# Side-chain swaps in an antibody against a winged helix-turn-helix protein

The target was a bacterial winged helix-turn-helix domain-containing protein.

Target sequence: RLQARWKDKPIALMPNEYRLLRYLMEQPGHVFSRGQLIAALGKNEQPIDERTVDAWVSRLRRALRDVGAGYPLRTVRSLGYVLDKP

Starting antibody Fv, with heavy (HC) and light (LC) chains each numbered sequentially: VH: EVQLVESGGGLVQPGGSLRLSCAASGYTDTNYTINWVRQAPGKGLEWVGRILPDAGATQYSGKFKGRFTISADTSKNTAYLQMNSLRAEDTAVYYCARRLIFSDNGLDVWGQGTLVTVSS VL: DIQMTQSPSSLSASVGDRVTITCRSSQSIPYFGFFYSLEWYQQKPGKAPKLLIYKASSLQSGVPSRFSGSGSGTDFTLTISSLQPEDFATYYCFQRAFSPYTFGQGTKVEIK

The two are predicted to dock like this:
Amino acid sequence: RLQARWKDKPIALMPNEYRLLRYLMEQPGHVFSRGQLIAALGKNEQPIDERTVDAWVSRLRRALRDVGAGYPLRTVRSLGYVLDKP
Amino acid sequence: EVQLVESGGGLVQPGGSLRLSCAASGYTDTNYTINWVRQAPGKGLEWVGRILPDAGATQYSGKFKGRFTISADTSKNTAYLQMNSLRAEDTAVYYCARRLIFSDNGLDVWGQGTLVTVSS
Amino acid sequence: DIQMTQSPSSLSASVGDRVTITCRSSQSIPYFGFFYSLEWYQQKPGKAPKLLIYKASSLQSGVPSRFSGSGSGTDFTLTISSLQPEDFATYYCFQRAFSPYTFGQGTKVEIK
């Protein structure tokens, strides 16, 4: 149901990593702060924190690398995360 | 039930400025983008740009670079289109439309449109 | 920028006819993104556009099943299996795979 693809191959993502990818892809090249990601991805069930976001970023970065995607997911020191334009 | 209402259209002289508003009501989800789409009389649809309100991130069609600015006030659930240095070819009905971010959906809610006429 | 070219620009048809509208993109849509971002919109005179199809082939809630979408890569099709009086409108394809997002030029469907 929730499926991201690279060159028509499915990417193995858990639901929160999928939502992270969707949000970052709204503006490739934009640096999103951890606070912005918490606010956008956090839900009423349980609060999330910066460690949770960092873990999701780590898993998403690995998943993108594993399919050879041309959208680098970078950490920008003290600012946040960015999914670069290819 | 989500509704979008555009306002602020009217008659303006070439070189003038106008600010359009897109007020949203009935929301149960705050994770969306607001897109501006225009349609000149008798012509097709043209995407102008969009904003991700919670991050303030914008994208524009290059055709409008430097003249149009999209912003949002999340406390008012309102997006704005600031249009400067208006030209006759900017005469159009301007729509706002939303898209839910965490969905495969498209522009599923549209406003009624507001007419901008640029004429001396 | 990705250009979207629709064919035909206009057509005349009778109620009950099968209508096919095509949309060709200048670049492959599914190839250049993580998500399918090809949509079809219907617009009647004096009204805002209405989403019919998203992800190239998924039917929006509340849209009659006589509408269907198909295609991938650069070639996409909207089909109306049995045209109804309320279907006389202008139809647009739209891509959001990469900015700037672009509409096709539109296809006007008129009563014969």

All structures and binding effects here were computed, and only experiments could confirm them.

## Mutant 1

With HC D54N, HC S103D and LC G33F, predicted binding was stronger, and this mutant became the parent for further swaps. LC Gly33 in CDR-L1 had only grazed target Arg5. Phenylalanine formed a backbone hydrogen bond there and settled against target Trp6, Ile11, Leu21, Met25, Leu64, Ala69 and Tyr71. HC Asn54 kept a hydrogen bond to target Tyr23, while HC Asp103 lost one to target Arg22. Covering the hydrophobic patch plausibly helped, although no swap was tested alone.

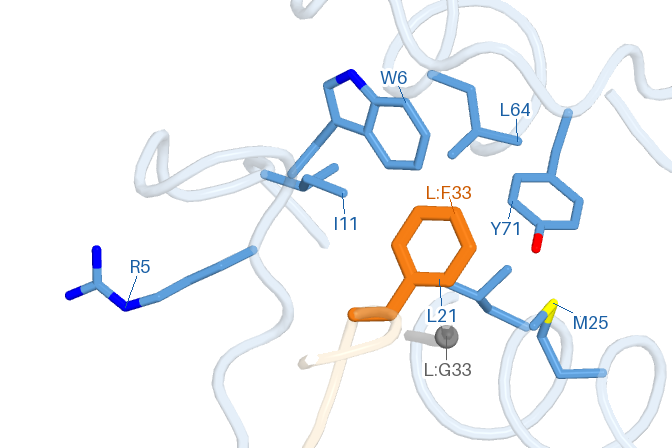
LC G33F near target Trp6, Leu21 and Met25, with the old side chain gray (overlaid on the new pose), the new one orange and the target blue. In every panel, a dashed line is a polar contact in that particular model; only those that persist from model to model count as bonds in the text.

## Mutant 2

HC T30I, LC P30S and LC F32W came out ahead in the prediction and were carried forward. In CDR-H1, HC Ile30 reached target Ala39, where threonine had made no lasting contact. LC Trp32 retained phenylalanine's contact with target Met25 and extended its larger ring to Pro28, Lys85 and Pro86. LC position 30 stayed off the interface, so added packing seemed the likeliest explanation.

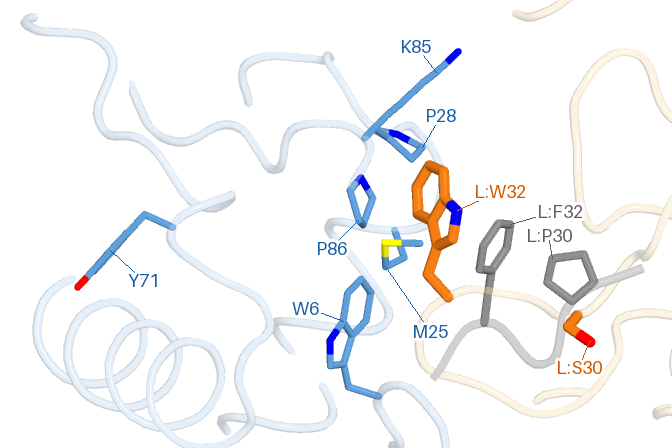
LC F32W and P30S with target Met25, Pro28, Lys85 and Pro86.

## Mutant 3

HC I30L, HC L52K and LC F33M ranked far lower than the parent. The pose shifted, and LC Met33 left target Trp6, Ile11 and Leu64 for the area around Tyr18, partly displacing LC Phe34. HC Leu30 lost target Ala39, and the charged HC Lys52 lost target Phe32. Hydrophobic packing apparently suffered in several loops at once.

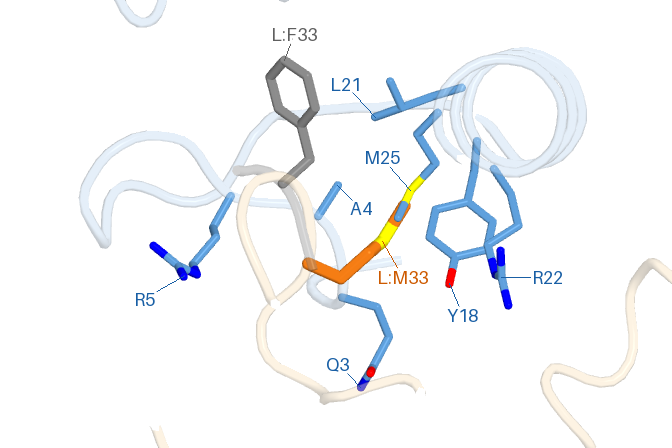
LC F33M with target Ala4, Tyr18, Leu21 and Met25.

## Mutant 4

The calculation strongly disfavored HC I30F, R50H and A55N. HC Arg50 in CDR-H2 had hydrogen-bonded to target Gln27 and the Glu26 backbone, whereas the shorter histidine scarcely reached Glu26. HC Phe30 lost target Ala39. HC Asn55 traded packing on target Phe32 for a Tyr23 hydrogen bond and contact with Gln36, which apparently did not compensate.

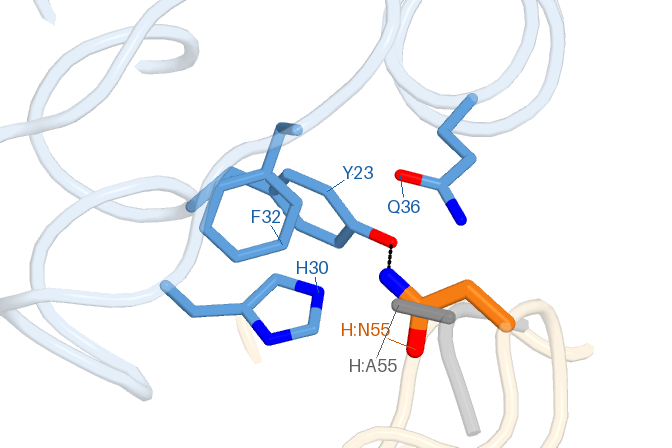
HC A55N with target Tyr23, Phe32 and Gln36.

## Mutant 5

Predicted binding was weaker with HC F102Y, LC Y31V and LC F34L. In CDR-H3, HC Tyr102 gained a hydrogen bond to the target Ala40 backbone but gave up Leu41. LC Val31 lost tyrosine's hold on target Met25, and LC Leu34 lost target Leu21. The new polar contact may have been worth less than the lost packing.

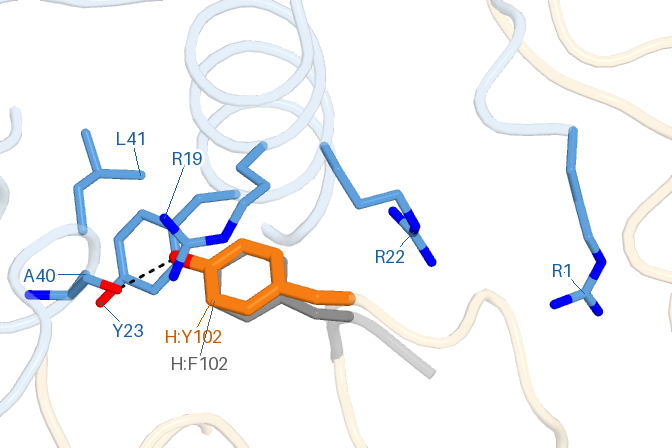
HC F102Y with target Tyr23, Ala40 and Leu41.

## Mutant 6

HC N31H, HC D104G and LC Y31N ranked about level with the parent, which was retained. HC His31 reproduced asparagine's contacts with target Ala40, and LC Asn31 exchanged target Met25 for a backbone bond to Arg5. Glycine removed the salt bridge between HC Asp104 and target Arg22, suggesting that this charge pair was dispensable.

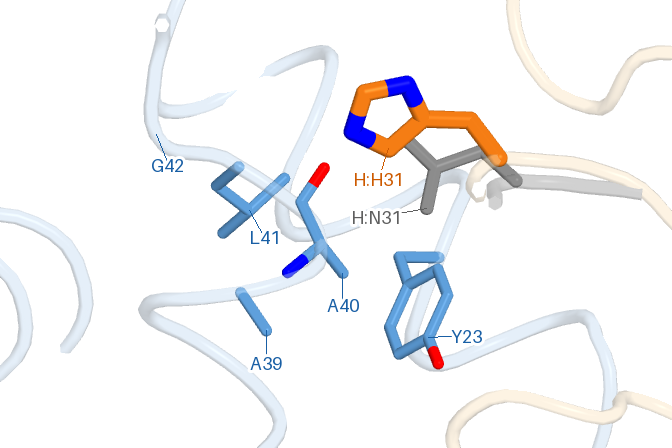
HC N31H with target Ala39, Ala40 and Leu41.

## Mutant 7

HC L52A, F102N and D104N came out far behind in the prediction. No reliable pose emerged, so the new contacts were unknown. In the parent, HC Leu52 and Phe102 both lay against target Tyr23, and small or polar replacements may have stripped away that nonpolar support.

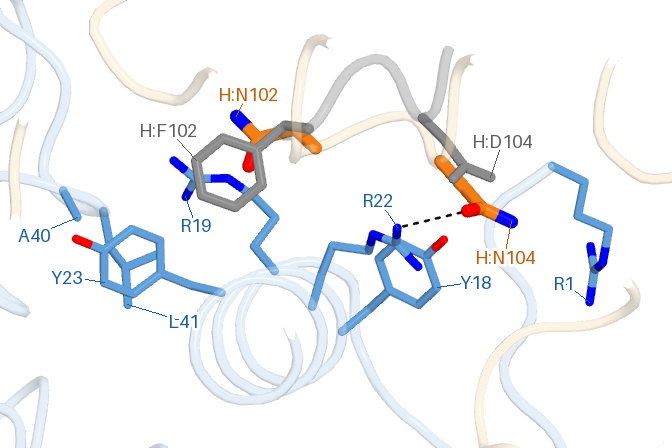
HC F102N and D104N with target Arg19, Arg22 and Tyr23.

## Mutant 8

HC F102L, HC D104I and LC W32Y left predicted binding essentially unchanged, and the parent stayed. HC Leu102 still touched target Arg19 and Tyr23, and LC Tyr32 kept target Met25 and Pro86. HC Ile104 lost its salt bridge, while HC Arg50 gained one with target Glu26. Smaller side chains of similar character seemed to preserve enough packing.

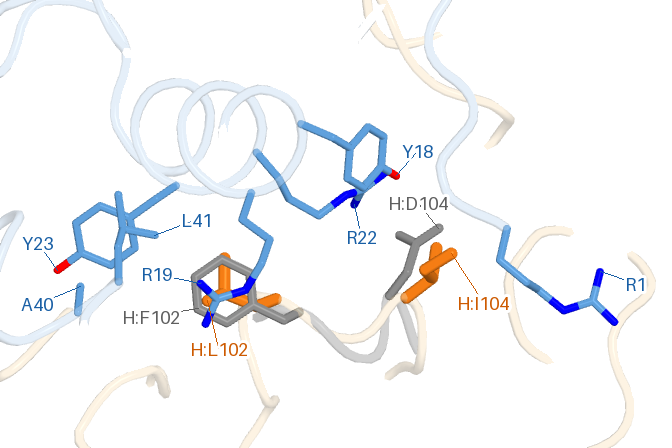
HC F102L and D104I with target Tyr18, Arg19, Arg22 and Tyr23.

## Mutant 9

The mutant carrying HC A55L, Q59L and I101Y ranked lower. HC Leu55 spread from target Phe32 onto Tyr23, His30 and Gln36, but HC Leu52 lost target Tyr23 and Phe32, perhaps crowded out by its enlarged neighbor. HC Leu59 only brushed target Gln27, and HC Tyr101 found no new partners.

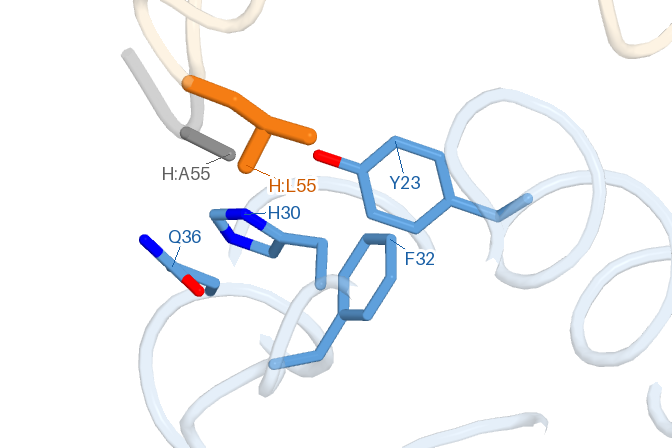
HC A55L with target Tyr23, His30, Phe32 and Gln36.

## Mutant 10

HC R99E, F102Y and D103E were heavily disfavored by the calculation, which could not place the antibody reliably. HC Arg99 had formed a salt bridge with target Glu26. Reversing its charge probably introduced repulsion, though the accompanying swaps could have contributed.

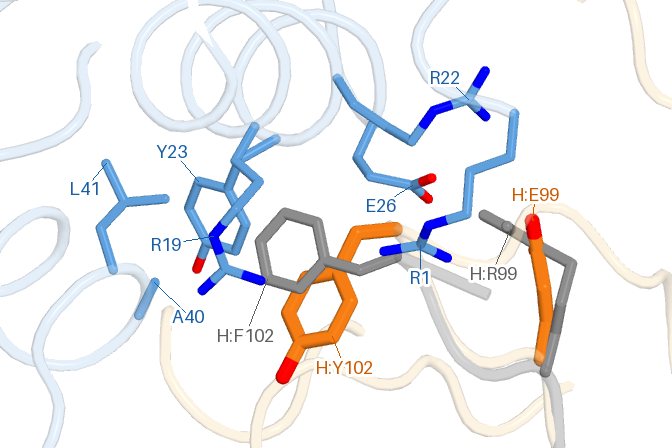
HC F102Y and R99E, overlaid on the parent's pose, with target Arg22, Tyr23 and Glu26.

## Mutant 11

HC I30T, HC D103S and LC F33G, all returns to starting residues, weakened predicted binding. HC Ser103 regained its backbone bond to target Arg22, but HC Thr30 lost target Ala39, and LC Gly33 had no side chain to cover the hydrophobic patch. This supported the packing explanation for the earlier gains without separating the positions.

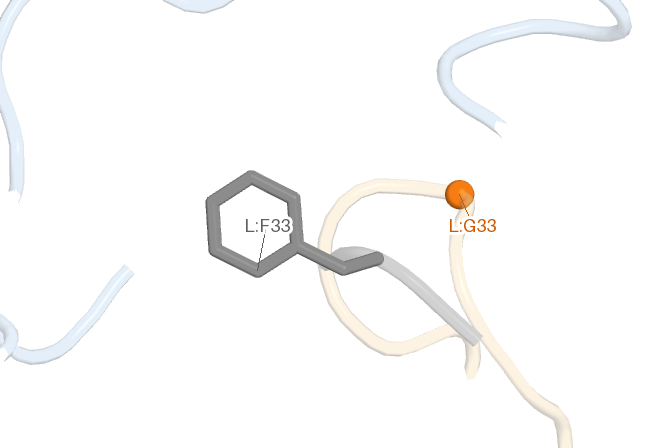
LC F33G, with the parent overlaid on the new pose and no target residue near enough to draw.

## Mutant 12

HC L52N, A57S and T58W fell behind the parent in the prediction. HC Asn52 replaced leucine's packing against target Tyr23 and Phe32 with a hydrogen bond to Tyr23, while HC Asn54 lost its own bond to that residue. HC Ser57 and Trp58 kept the existing contacts. The target's aromatic rings appeared to prefer a nonpolar partner.

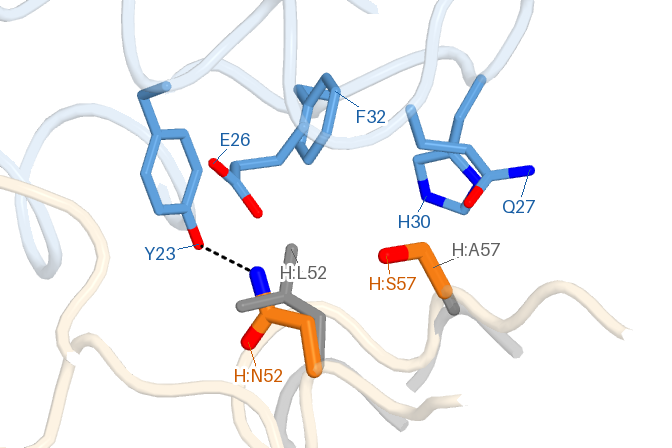
HC A57S and L52N with target Tyr23, Gln27, His30 and Phe32.

## Mutant 13

The calculation rated HC R50L, HC D104L and LC F34V about equal to the parent, so they were not adopted. HC Leu50 lost arginine's hydrogen bonds, but HC Gln59 and Ala57 bonded to target Glu26 and Gln27 instead, possibly compensating. HC Leu104 touched target Arg22 without a salt bridge, and LC Val34 moved from the target helix around Leu21 to Gln3 and Arg5.

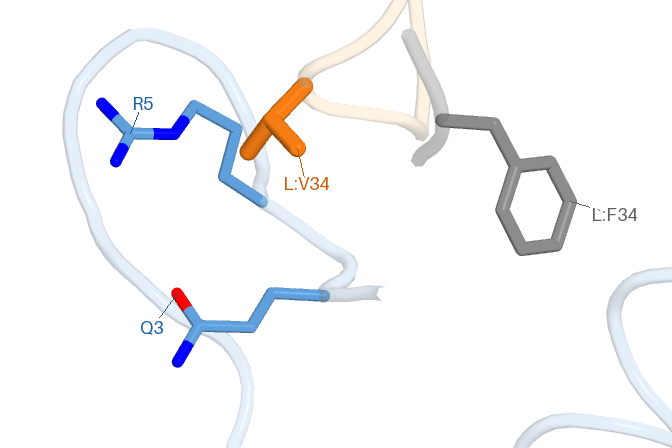
LC F34V with target Gln3 and Arg5, the parent overlaid on the new pose.

## Mutant 14

HC A57R, LC Y31H and LC F33R ranked lower. The pose moved, and LC Arg33 kept only target Pro86 among phenylalanine's partners, consistent with a charge being ill suited to the hydrophobic patch. HC Ile30 also lost target Ala39. New hydrogen bonds from HC Arg57 to target His30 and from LC His31 to target Lys7 apparently fell short of offsetting this.

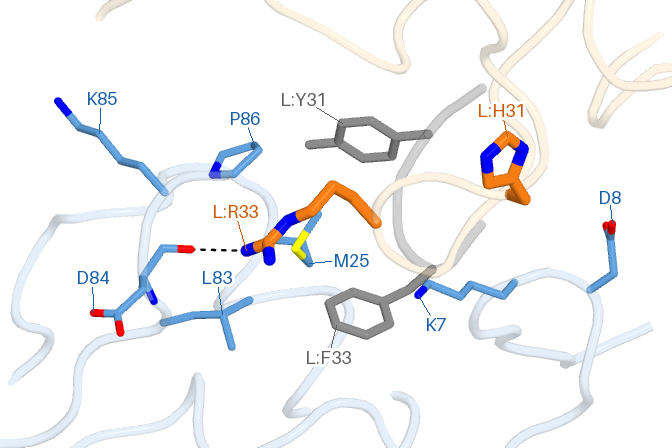
LC F33R and Y31H with target Lys7, Met25 and Pro86.

## Mutant 15

Predicted binding was much weaker with HC I30F, R50Y and F102W. HC Phe30 again lost target Ala39, HC Tyr50 kept the bond to target Glu26 but not Gln27, and HC Trp102 lost target Arg22. These modest changes did not fully explain so large a drop.

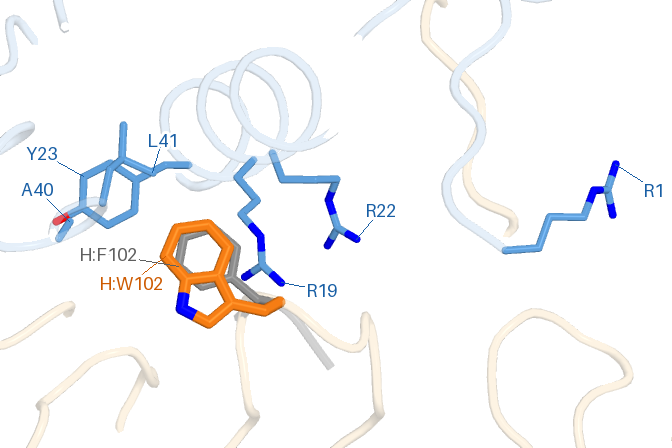
HC F102W with target Arg19, Tyr23 and Leu41.

## The final design and what the target wanted

Mutant 2 was the best design, ranking above the start with HC T30I, D54N and S103D and LC P30S, F32W and G33F.

Final sequence: VH: EVQLVESGGGLVQPGGSLRLSCAASGYTDINYTINWVRQAPGKGLEWVGRILPNAGATQYSGKFKGRFTISADTSKNTAYLQMNSLRAEDTAVYYCARRLIFDDNGLDVWGQGTLVTVSS VL: DIQMTQSPSSLSASVGDRVTITCRSSQSISYWFFFYSLEWYQQKPGKAPKLLIYKASSLQSGVPSRFSGSGSGTDFTLTISSLQPEDFATYYCFQRAFSPYTFGQGTKVEIK

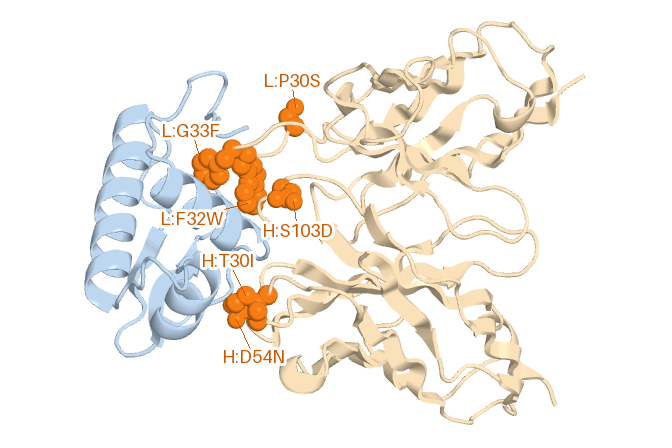
The final complex, with the target pale blue, the antibody pale orange and the changed side chains as orange spheres.

Because swaps came in groups, the preferences at each position remained inferences. The predictions favored an aromatic CDR-L1, with LC Phe33 on the target patch around Trp6, Ile11, Leu21 and Leu64, and tryptophan or tyrosine at LC 32 beside target Met25 and Pro86. They also favored HC Ile30 against target Ala39, HC Leu52 against target Tyr23 and Phe32, phenylalanine or leucine at HC 102, and a positive HC Arg99 opposite target Glu26.

HC 104 tolerated losing its charge, while HC 50 and LC 31 and 34 accepted some replacements when other contacts formed. The calculation disfavored mutants with glycine, methionine or arginine at LC 33, small or polar residues at HC 52, larger ones at HC 55, or an acid at HC 99. Above all, it favored keeping well-fitted nonpolar contacts over trading them for extra hydrogen bonds.